Side-chain replacements in a minibinder against a DUF6398 domain-containing protein

The starting design was a 67-residue minibinder with three helices, set against a largely helical surface of a DUF6398 domain-containing protein from Pseudomonadota. All structures and binding outcomes described here were computed, and none was measured.

Target sequence: MKPTVRGERVPAAMQDRYDEIIALTDAFCAQHLTDEYRDLCRRLVATLCRKRPSPLVTGPARSWACGVAYAIGRVNFLFDKSQKPHMRADALCQHFGLSAQTGSAAQDQF

Starting design: MSRRERARRFIERFLRDPDFQEFVERAEERFKGGDSEDGRSMAEILYLVVLNLPELFEEYGIRFPPE

The two are predicted to dock like this:
């Protein structure tokens, strides 16, 4: 188990939710992007976990992961063809939407 | 020129961008195709994420696009 980075610290009550969401963004970044993107996504999720009240307590984890990955991608120009890495925004949306398909979603949820 | 004003301008530009608005529409269609009843739309989720981006970037130096 790797130690928690300071920007990734979350309230104890939010730890399970944080872990659930970053599992999705970690996997996405490992497949398509970089460790730098992964770390930025983790920090944004942690920032949301620290809000009082946290908006992350409701909503599907995959939907939050999609929104986080999109926001981080947008500010780093991921969707610009001239960038490395680059991917299309609709491909990002498709990645997280496929994990939400009927029948298989029960495997991922509480 | 305050940090709050810079954050608000960043959020306004992000939310007003036609590419963002188009992504919201596409994501709403994609995530609704499975009869989602989860209590939060993709539009609401994206809005909440964007509202919190400036706080992240102020902690770790400026990664805002230049004006």
């Amino acid at each position: 188990m790797k130690p928690t980075v300071r920007g990734e610290r979350v309230p104890a009550a939010m730890q399970d939710r944080y872990d659930e969401i970053i599992a999705l963004t970690d996997a996405f970044c490992a497949q398509h992007l970089t460790d730098e993107y992964r770390d930025l996504c983790r920090r944004l999720v942690a920032t949301l976990c620290r809000k009082r009240p946290s908006p992350l307590v409701t909503g599907p984890a995959r939907s939050w992961a999609c929104g986080v990955a999109y926001a981080i991608g947008r500010v780093n120009f991921l969707f610009d063809k001239s960038q490395k890495p680059h991917m299309r925004a609709d491909a990002l949306c498709q990645h997280f939407g496929l994990s939400a398909q009927t029948g298989s979603a029960a495997q991922d949820q509480f | 020129m305050s940090r709050r004003e810079r954050a608000r301008r960043f959020i306004e530009r992000f939310l007003r961008d036609p590419d963002f608005q188009e992504f919201v529409e596409r994501a709403e269609e994609r995530f609704k195709g499975g009869d989602s009843e989860d209590g939060r739309s993709m539009a609401e989720i994206l809005y909440l994420v964007v509202l919190n981006l400036p706080e992240l970037f102020e902690e770790y130096g400026i990664r805002f696009p230049p004006e």

The binder's first helix placed Phe10 and Phe14 against the target's Tyr70, Arg74 and Val75, while its second used Phe23 and Phe31 to reach the region around target Cys66 and Cys93. Its third helix lay across target Trp64, Gly67, Val68 and Leu44, with salt bridges to target Arg50 and Lys51. Each trial made replacements in the binder and was compared with the working design, meaning the best obtained up to that point.

The first trial, R30E+I62M, left predicted binding about the same and was not kept. In the second helix, Arg30 had touched target Cys93 and Gln94, whereas glutamate retained only Cys93. In the binder's final loop, Met62 reached target Leu40, where isoleucine had had no stable partner. The loss and gain may have offset each other, or both may have mattered little.

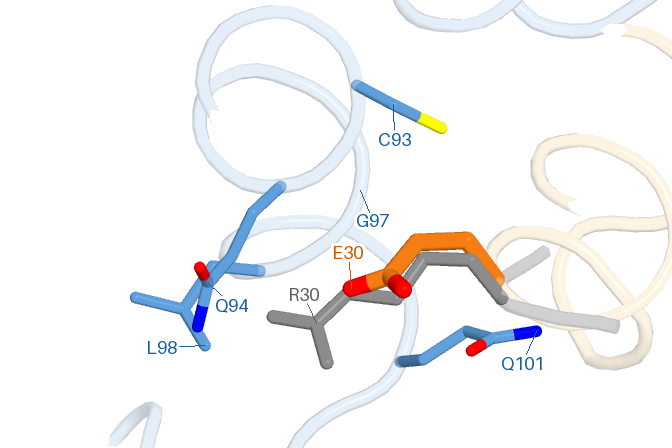
R30E beside target Cys93, Gln94 and Gly97, with the old side chain gray, the new one orange and target residues blue. These views use one predicted model apiece and draw its polar contacts as dashes; some don't hold up in repeat predictions, and the text doesn't count them.

F23V+E55T was far inferior by the score. Phe23 had spanned target Cys66, Tyr70, Ala89 and Cys93, but the much smaller valine only grazed target Phe110. In the third helix, Thr55 kept the contact with target Thr47 but lacked the glutamate's salt bridge to Lys51. Either the vacated hydrophobic site or the missing charge pair could have been responsible.

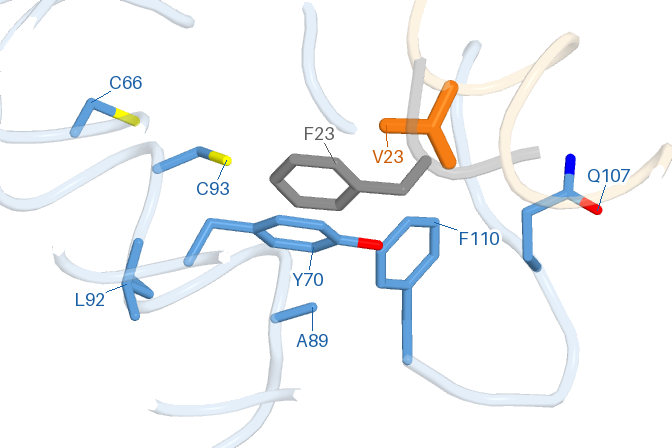
F23V with target Cys66, Tyr70, Ala89, Cys93 and Phe110.

With L56R, predicted binding was much weaker, and the model gave no reliable placement. Leu56, in the third helix, had rested against target Arg43 and Leu44. Arginine there would probably have put a positive charge next to Arg43 and removed a compact nonpolar partner for Leu44.

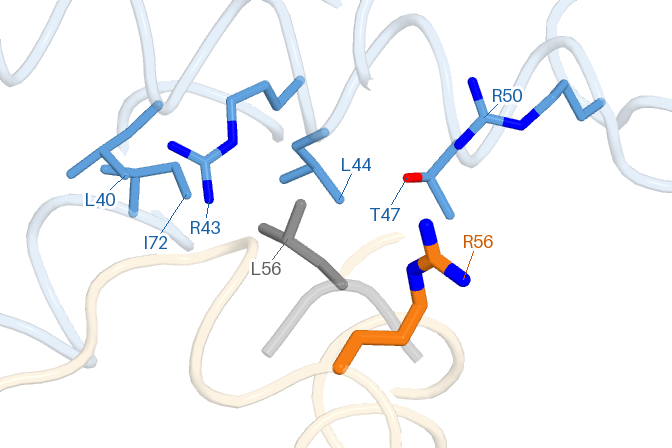
L56R with target Arg43, Leu44 and Thr47.

R30E+L46F also proved far inferior by the score. Glu30 again touched only target Cys93. In the third helix, Leu46 had lain against target Gly67 and Tyr70; phenylalanine exchanged Tyr70 for Cys66, and binder Met42 lost its own contact with that cysteine. A glycine lets a facing helix approach closely, so the ring may have crowded this spot, although L46F was not tested alone.

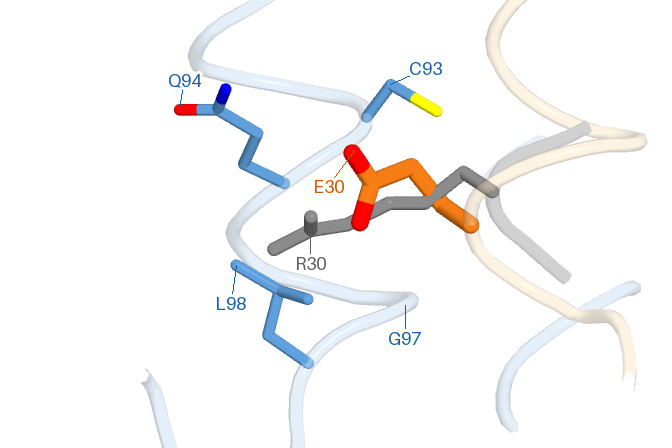
R30E with target Cys93, Gln94, Gly97 and Leu98.

F10Y made no appreciable difference to predicted binding, and the starting design was retained. Tyrosine touched target Val75 as phenylalanine had, and its hydroxyl found no hydrogen-bond partner on the target. Contacts gained elsewhere, including binder Leu53 with Val75, brought no evident advantage.

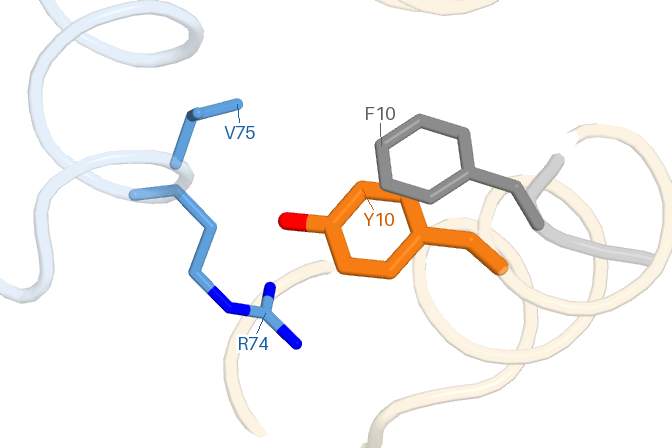
F10Y with target Arg74 and Val75.

The pair F23Y+L46V gave much weaker predicted binding. Tyr23 retained target Cys66, Tyr70 and Cys93 but lost Ala89, and the shorter Val46 scarcely reached target Gly67 and Tyr70. Binder Asn52 also lost its hydrogen bond to target Lys51. A hydroxyl in a nonpolar site and a gap beneath the third helix were both plausible causes.

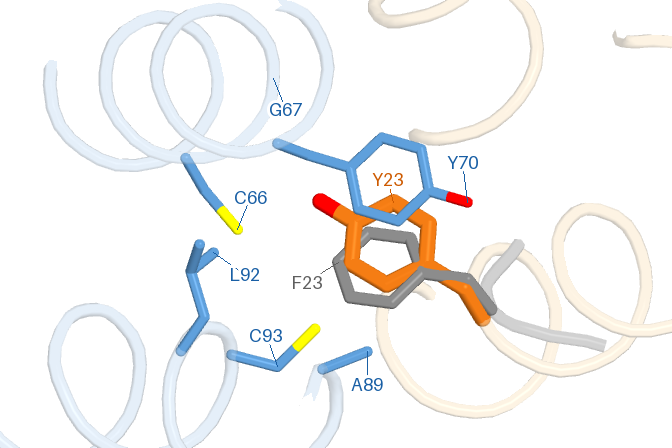
F23Y with target Cys66, Tyr70, Ala89 and Cys93.

For F23W+A27F, the result was far inferior by the score. Trp23 kept only target Tyr70, while Phe27, a helical turn away, took over Cys66 and Cys93 in place of an alanine that had merely brushed Cys93. Binder Phe31 lost contact with target Ser63, and binder Arg30 with Gln94. Together, the enlarged side chains may have been too bulky for the second helix to sit as before.

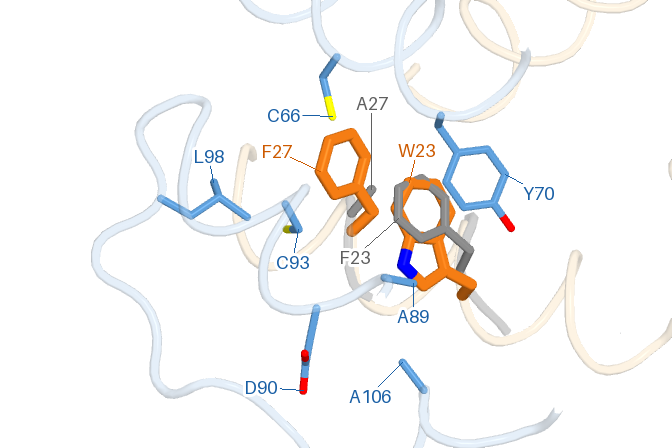
F23W and A27F with target Cys66, Tyr70, Ala89 and Cys93.

D19E+F31A weakened predicted binding. Position 19, early in the second helix, made only marginal contact with target Tyr70 as either acid. Phe31 had touched target Arg62, Ser63, Cys66, Phe96 and Gly97, whereas alanine just grazed Leu98. Removing the ring was the more visible change, but the trial did not separate the two replacements.

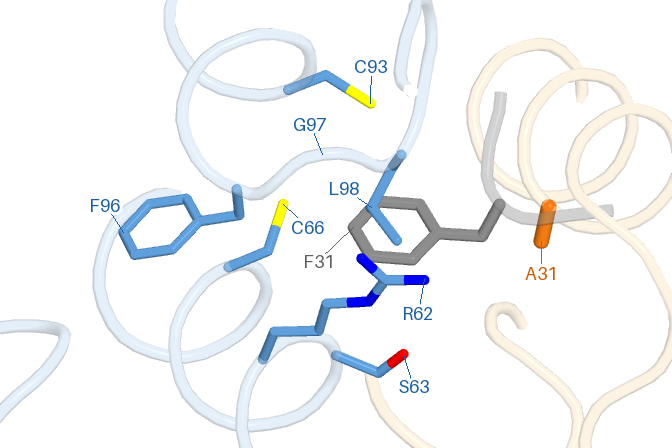
F31A with target Arg62, Ser63, Cys66, Phe96, Gly97 and Leu98.

V49T+R63E was superior by the score and became the working design. In the third helix, Val49 had touched target Trp64, Gly67 and Val68; threonine, similar in shape but more polar, kept only Val68. Loop position 63 had no lasting target contact with either charge. Elsewhere, binder Tyr60 gained a hydrogen bond to the backbone of target Gly7, and binder Pro65 met target Val75. The contacts at the replaced positions did not explain the gain. A small shift in seating or a more negative binder near the target's basic residues might have helped, and neither replacement could be credited alone.

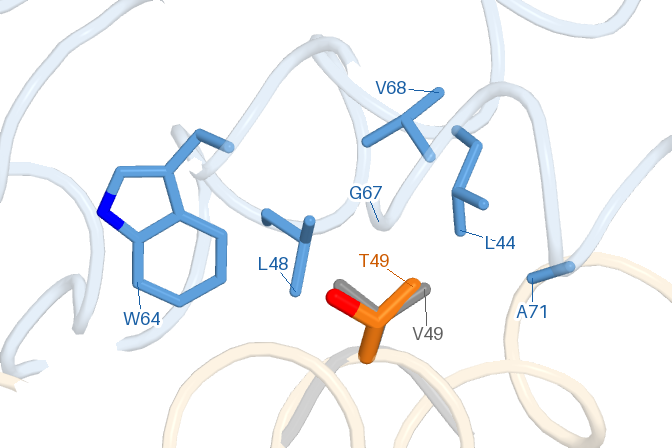
V49T with target Trp64, Gly67 and Val68.

After F14Y, predicted binding was much weaker and the placement could not be modelled with confidence. Phe14, in the first helix, had lain against target Tyr70 and Arg74. Since tyrosine adds only a hydroxyl, the tip of the ring probably had no room or no suitable partner for a polar group.

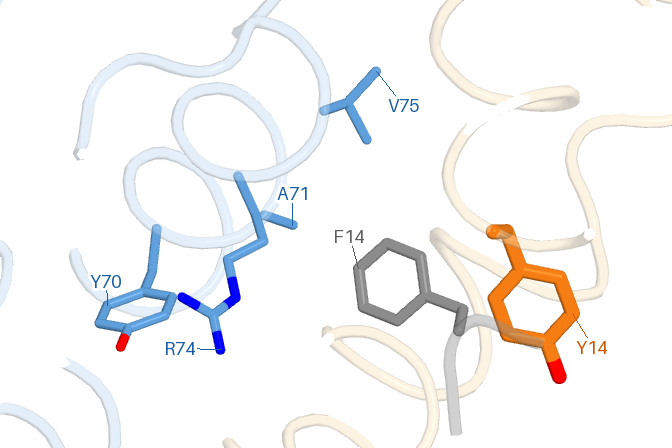
F14Y with target Tyr70, Ala71, Arg74 and Val75.

R30E, now made alone, strengthened predicted binding and was carried forward with V49T+R63E. In this background, arginine and glutamate both touched target Cys93, Gln94 and Gly97, and binder Phe57 lost its contact with target Val75, so the contacts offered no explanation. The change of charge may have helped, but the earlier pairings showed that Glu30 did not ensure a gain.

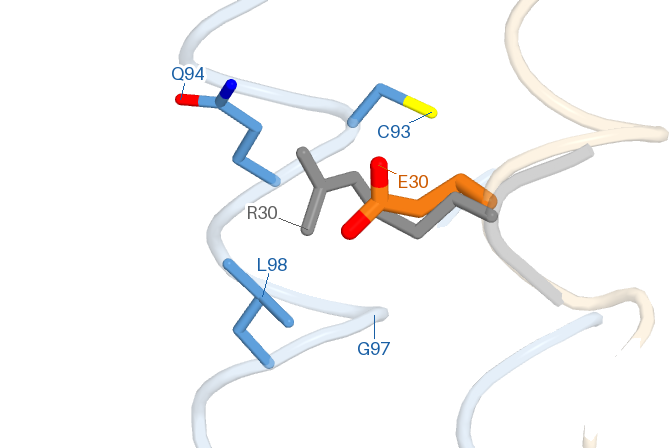
R30E with target Cys93, Gln94 and Gly97.

F31A on its own scored about level with the working design and was not adopted. Alanine again gave up the ring's contacts, from target Arg62 to Gly97, for a slight touch on Leu98. Binder Glu30 lost target Gln94 and Gly97 but formed a backbone-to-backbone hydrogen bond with Ser99, and binder Met42 reached target Leu98. These adjustments may have compensated here, unlike in the earlier trial with D19E. A broad contact was therefore not necessarily an essential one.

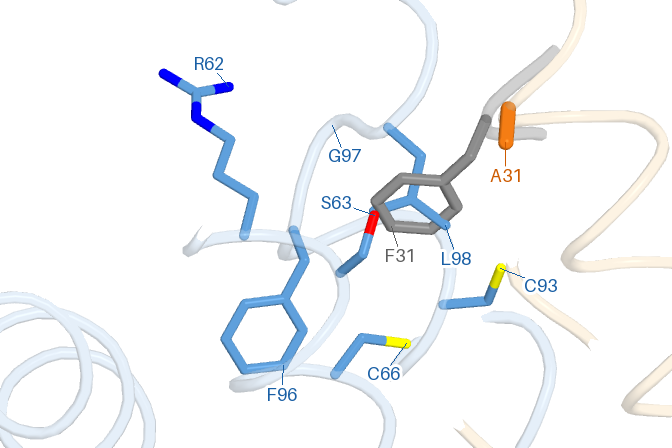
F31A with target Arg62, Cys66, Phe96, Gly97 and Leu98.

F10Y, repeated in the current working design, was inferior by the score. This time tyrosine hardly reached target Val75, and binder Arg40 no longer lay against target Pro55, although binder Asp38 gained target Gly59. Across both backgrounds, the hydroxyl appeared to offer nothing beside a nonpolar valine, with a cost that depended on the rest of the design.

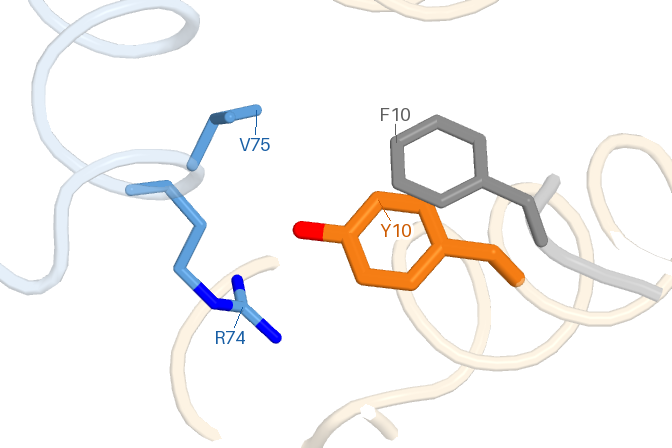
F10Y with target Arg74 and Val75.

F23L+F57L led to much weaker predicted binding. Leu23 kept target Tyr70 and Cys93 but lost Cys66 and Ala89. In the third helix, Phe57 had only skimmed target Val75, and leucine made no consistent contact. Binder Arg26 also lost a salt bridge to target Asp90, and binder Glu30 lost Cys93 and Gln94. This suggested a loosened second helix, though Phe57 might also have supported the binder's own fold.

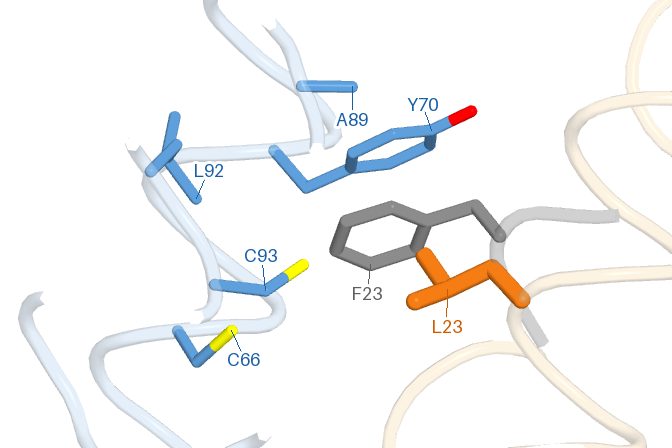
F23L with target Cys66, Tyr70, Ala89 and Cys93.

The combination F20L+F31L was inferior by the score. In the second helix, Leu20 still touched target Tyr70, and Leu31 kept the phenylalanine's partners except target Gly97. Binder Leu53 lost target Ala71, and binder Glu59 lost a hydrogen bond to target Thr47. Because alanine had been tolerated at position 31 in this background, the loss of aromatic contact between Phe20 and Tyr70 was a reasonable but unconfirmed explanation.

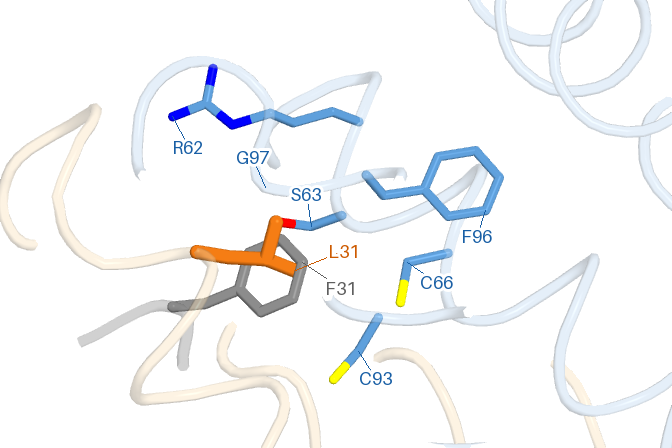
F31L with target Arg62, Ser63, Cys66, Phe96 and Gly97.

Predicted binding was weaker with L56M. Methionine retained target Arg43 and Leu44 and added Thr47, while on the second helix binder Arg26 lost its salt bridge to target Asp90. Taken with L56R, this suggested that the site suited a compact, branched side chain better than a long, flexible one, even one that reached further.

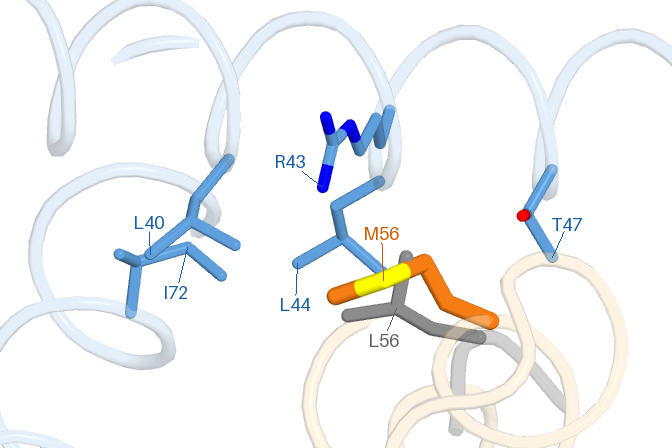
L56M with target Arg43, Leu44 and Thr47.

Y60R was far inferior by the score. Tyr60, at the end of the third helix, had hydrogen-bonded to target Glu8 and Arg50 and rested against Glu8 and Arg43. Arginine lost those hydrogen bonds and kept only Arg43, bringing like charges together. Repulsion and the lost bonds probably both contributed.

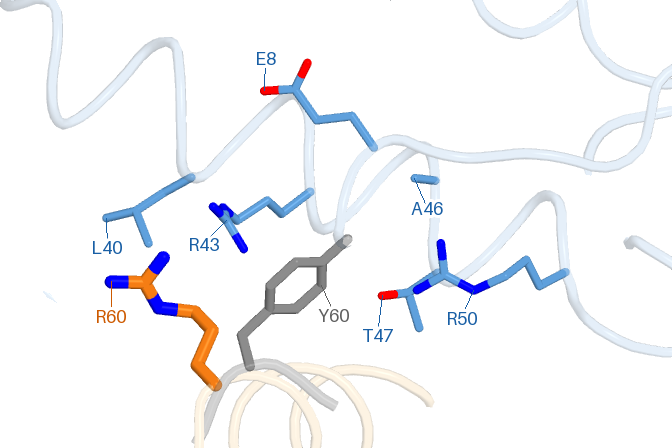
Y60R with target Glu8, Arg43 and Arg50.

The best design overall carried R30E+V49T+R63E. It was superior to the starting design by the score, and its interface was predicted with confidence.

Final design: MSRRERARRFIERFLRDPDFQEFVERAEEEFKGGDSEDGRSMAEILYLTVLNLPELFEEYGIEFPPE

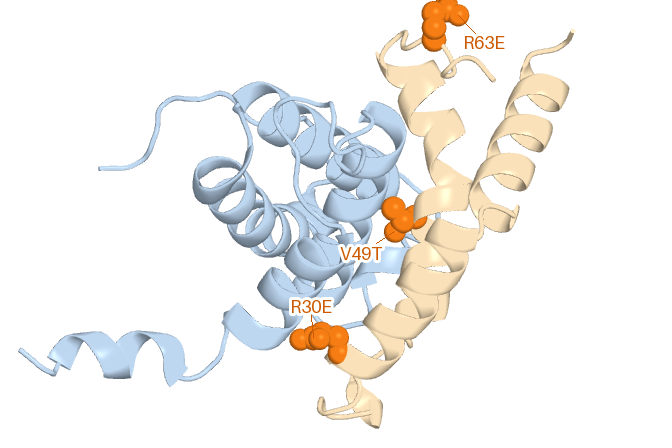
The whole final complex, with the target pale blue, the binder pale orange and the side chains that differ from the start shown as orange spheres.

The predictions favored a binder with closely fitted nonpolar side chains: phenylalanine at position 14 against target Tyr70 and Arg74, phenylalanine at position 10 beside target Val75, and leucine at position 56 against target Arg43 and Leu44. They also favored keeping Phe23 between target Cys66, Tyr70, Ala89 and Cys93, Leu46 over target Gly67, and Phe20 against target Tyr70, although these were only changed in pairs. The binder's Phe31 was less critical than its contacts implied.

At the polar edge, the predictions favored binder Tyr60 bonded to target Glu8 and Arg50, and the best design kept binder Glu55 and Glu59 paired with target Lys51 and Arg50. Glutamate was preferred at binder position 30 once Thr49 and Glu63 were present, and those two were supported only as a pair. The changes to avoid were positive charge near target Arg43, hydroxyls on the first helix's phenylalanines and, with less certainty, larger or smaller side chains at binder positions 23 and 46.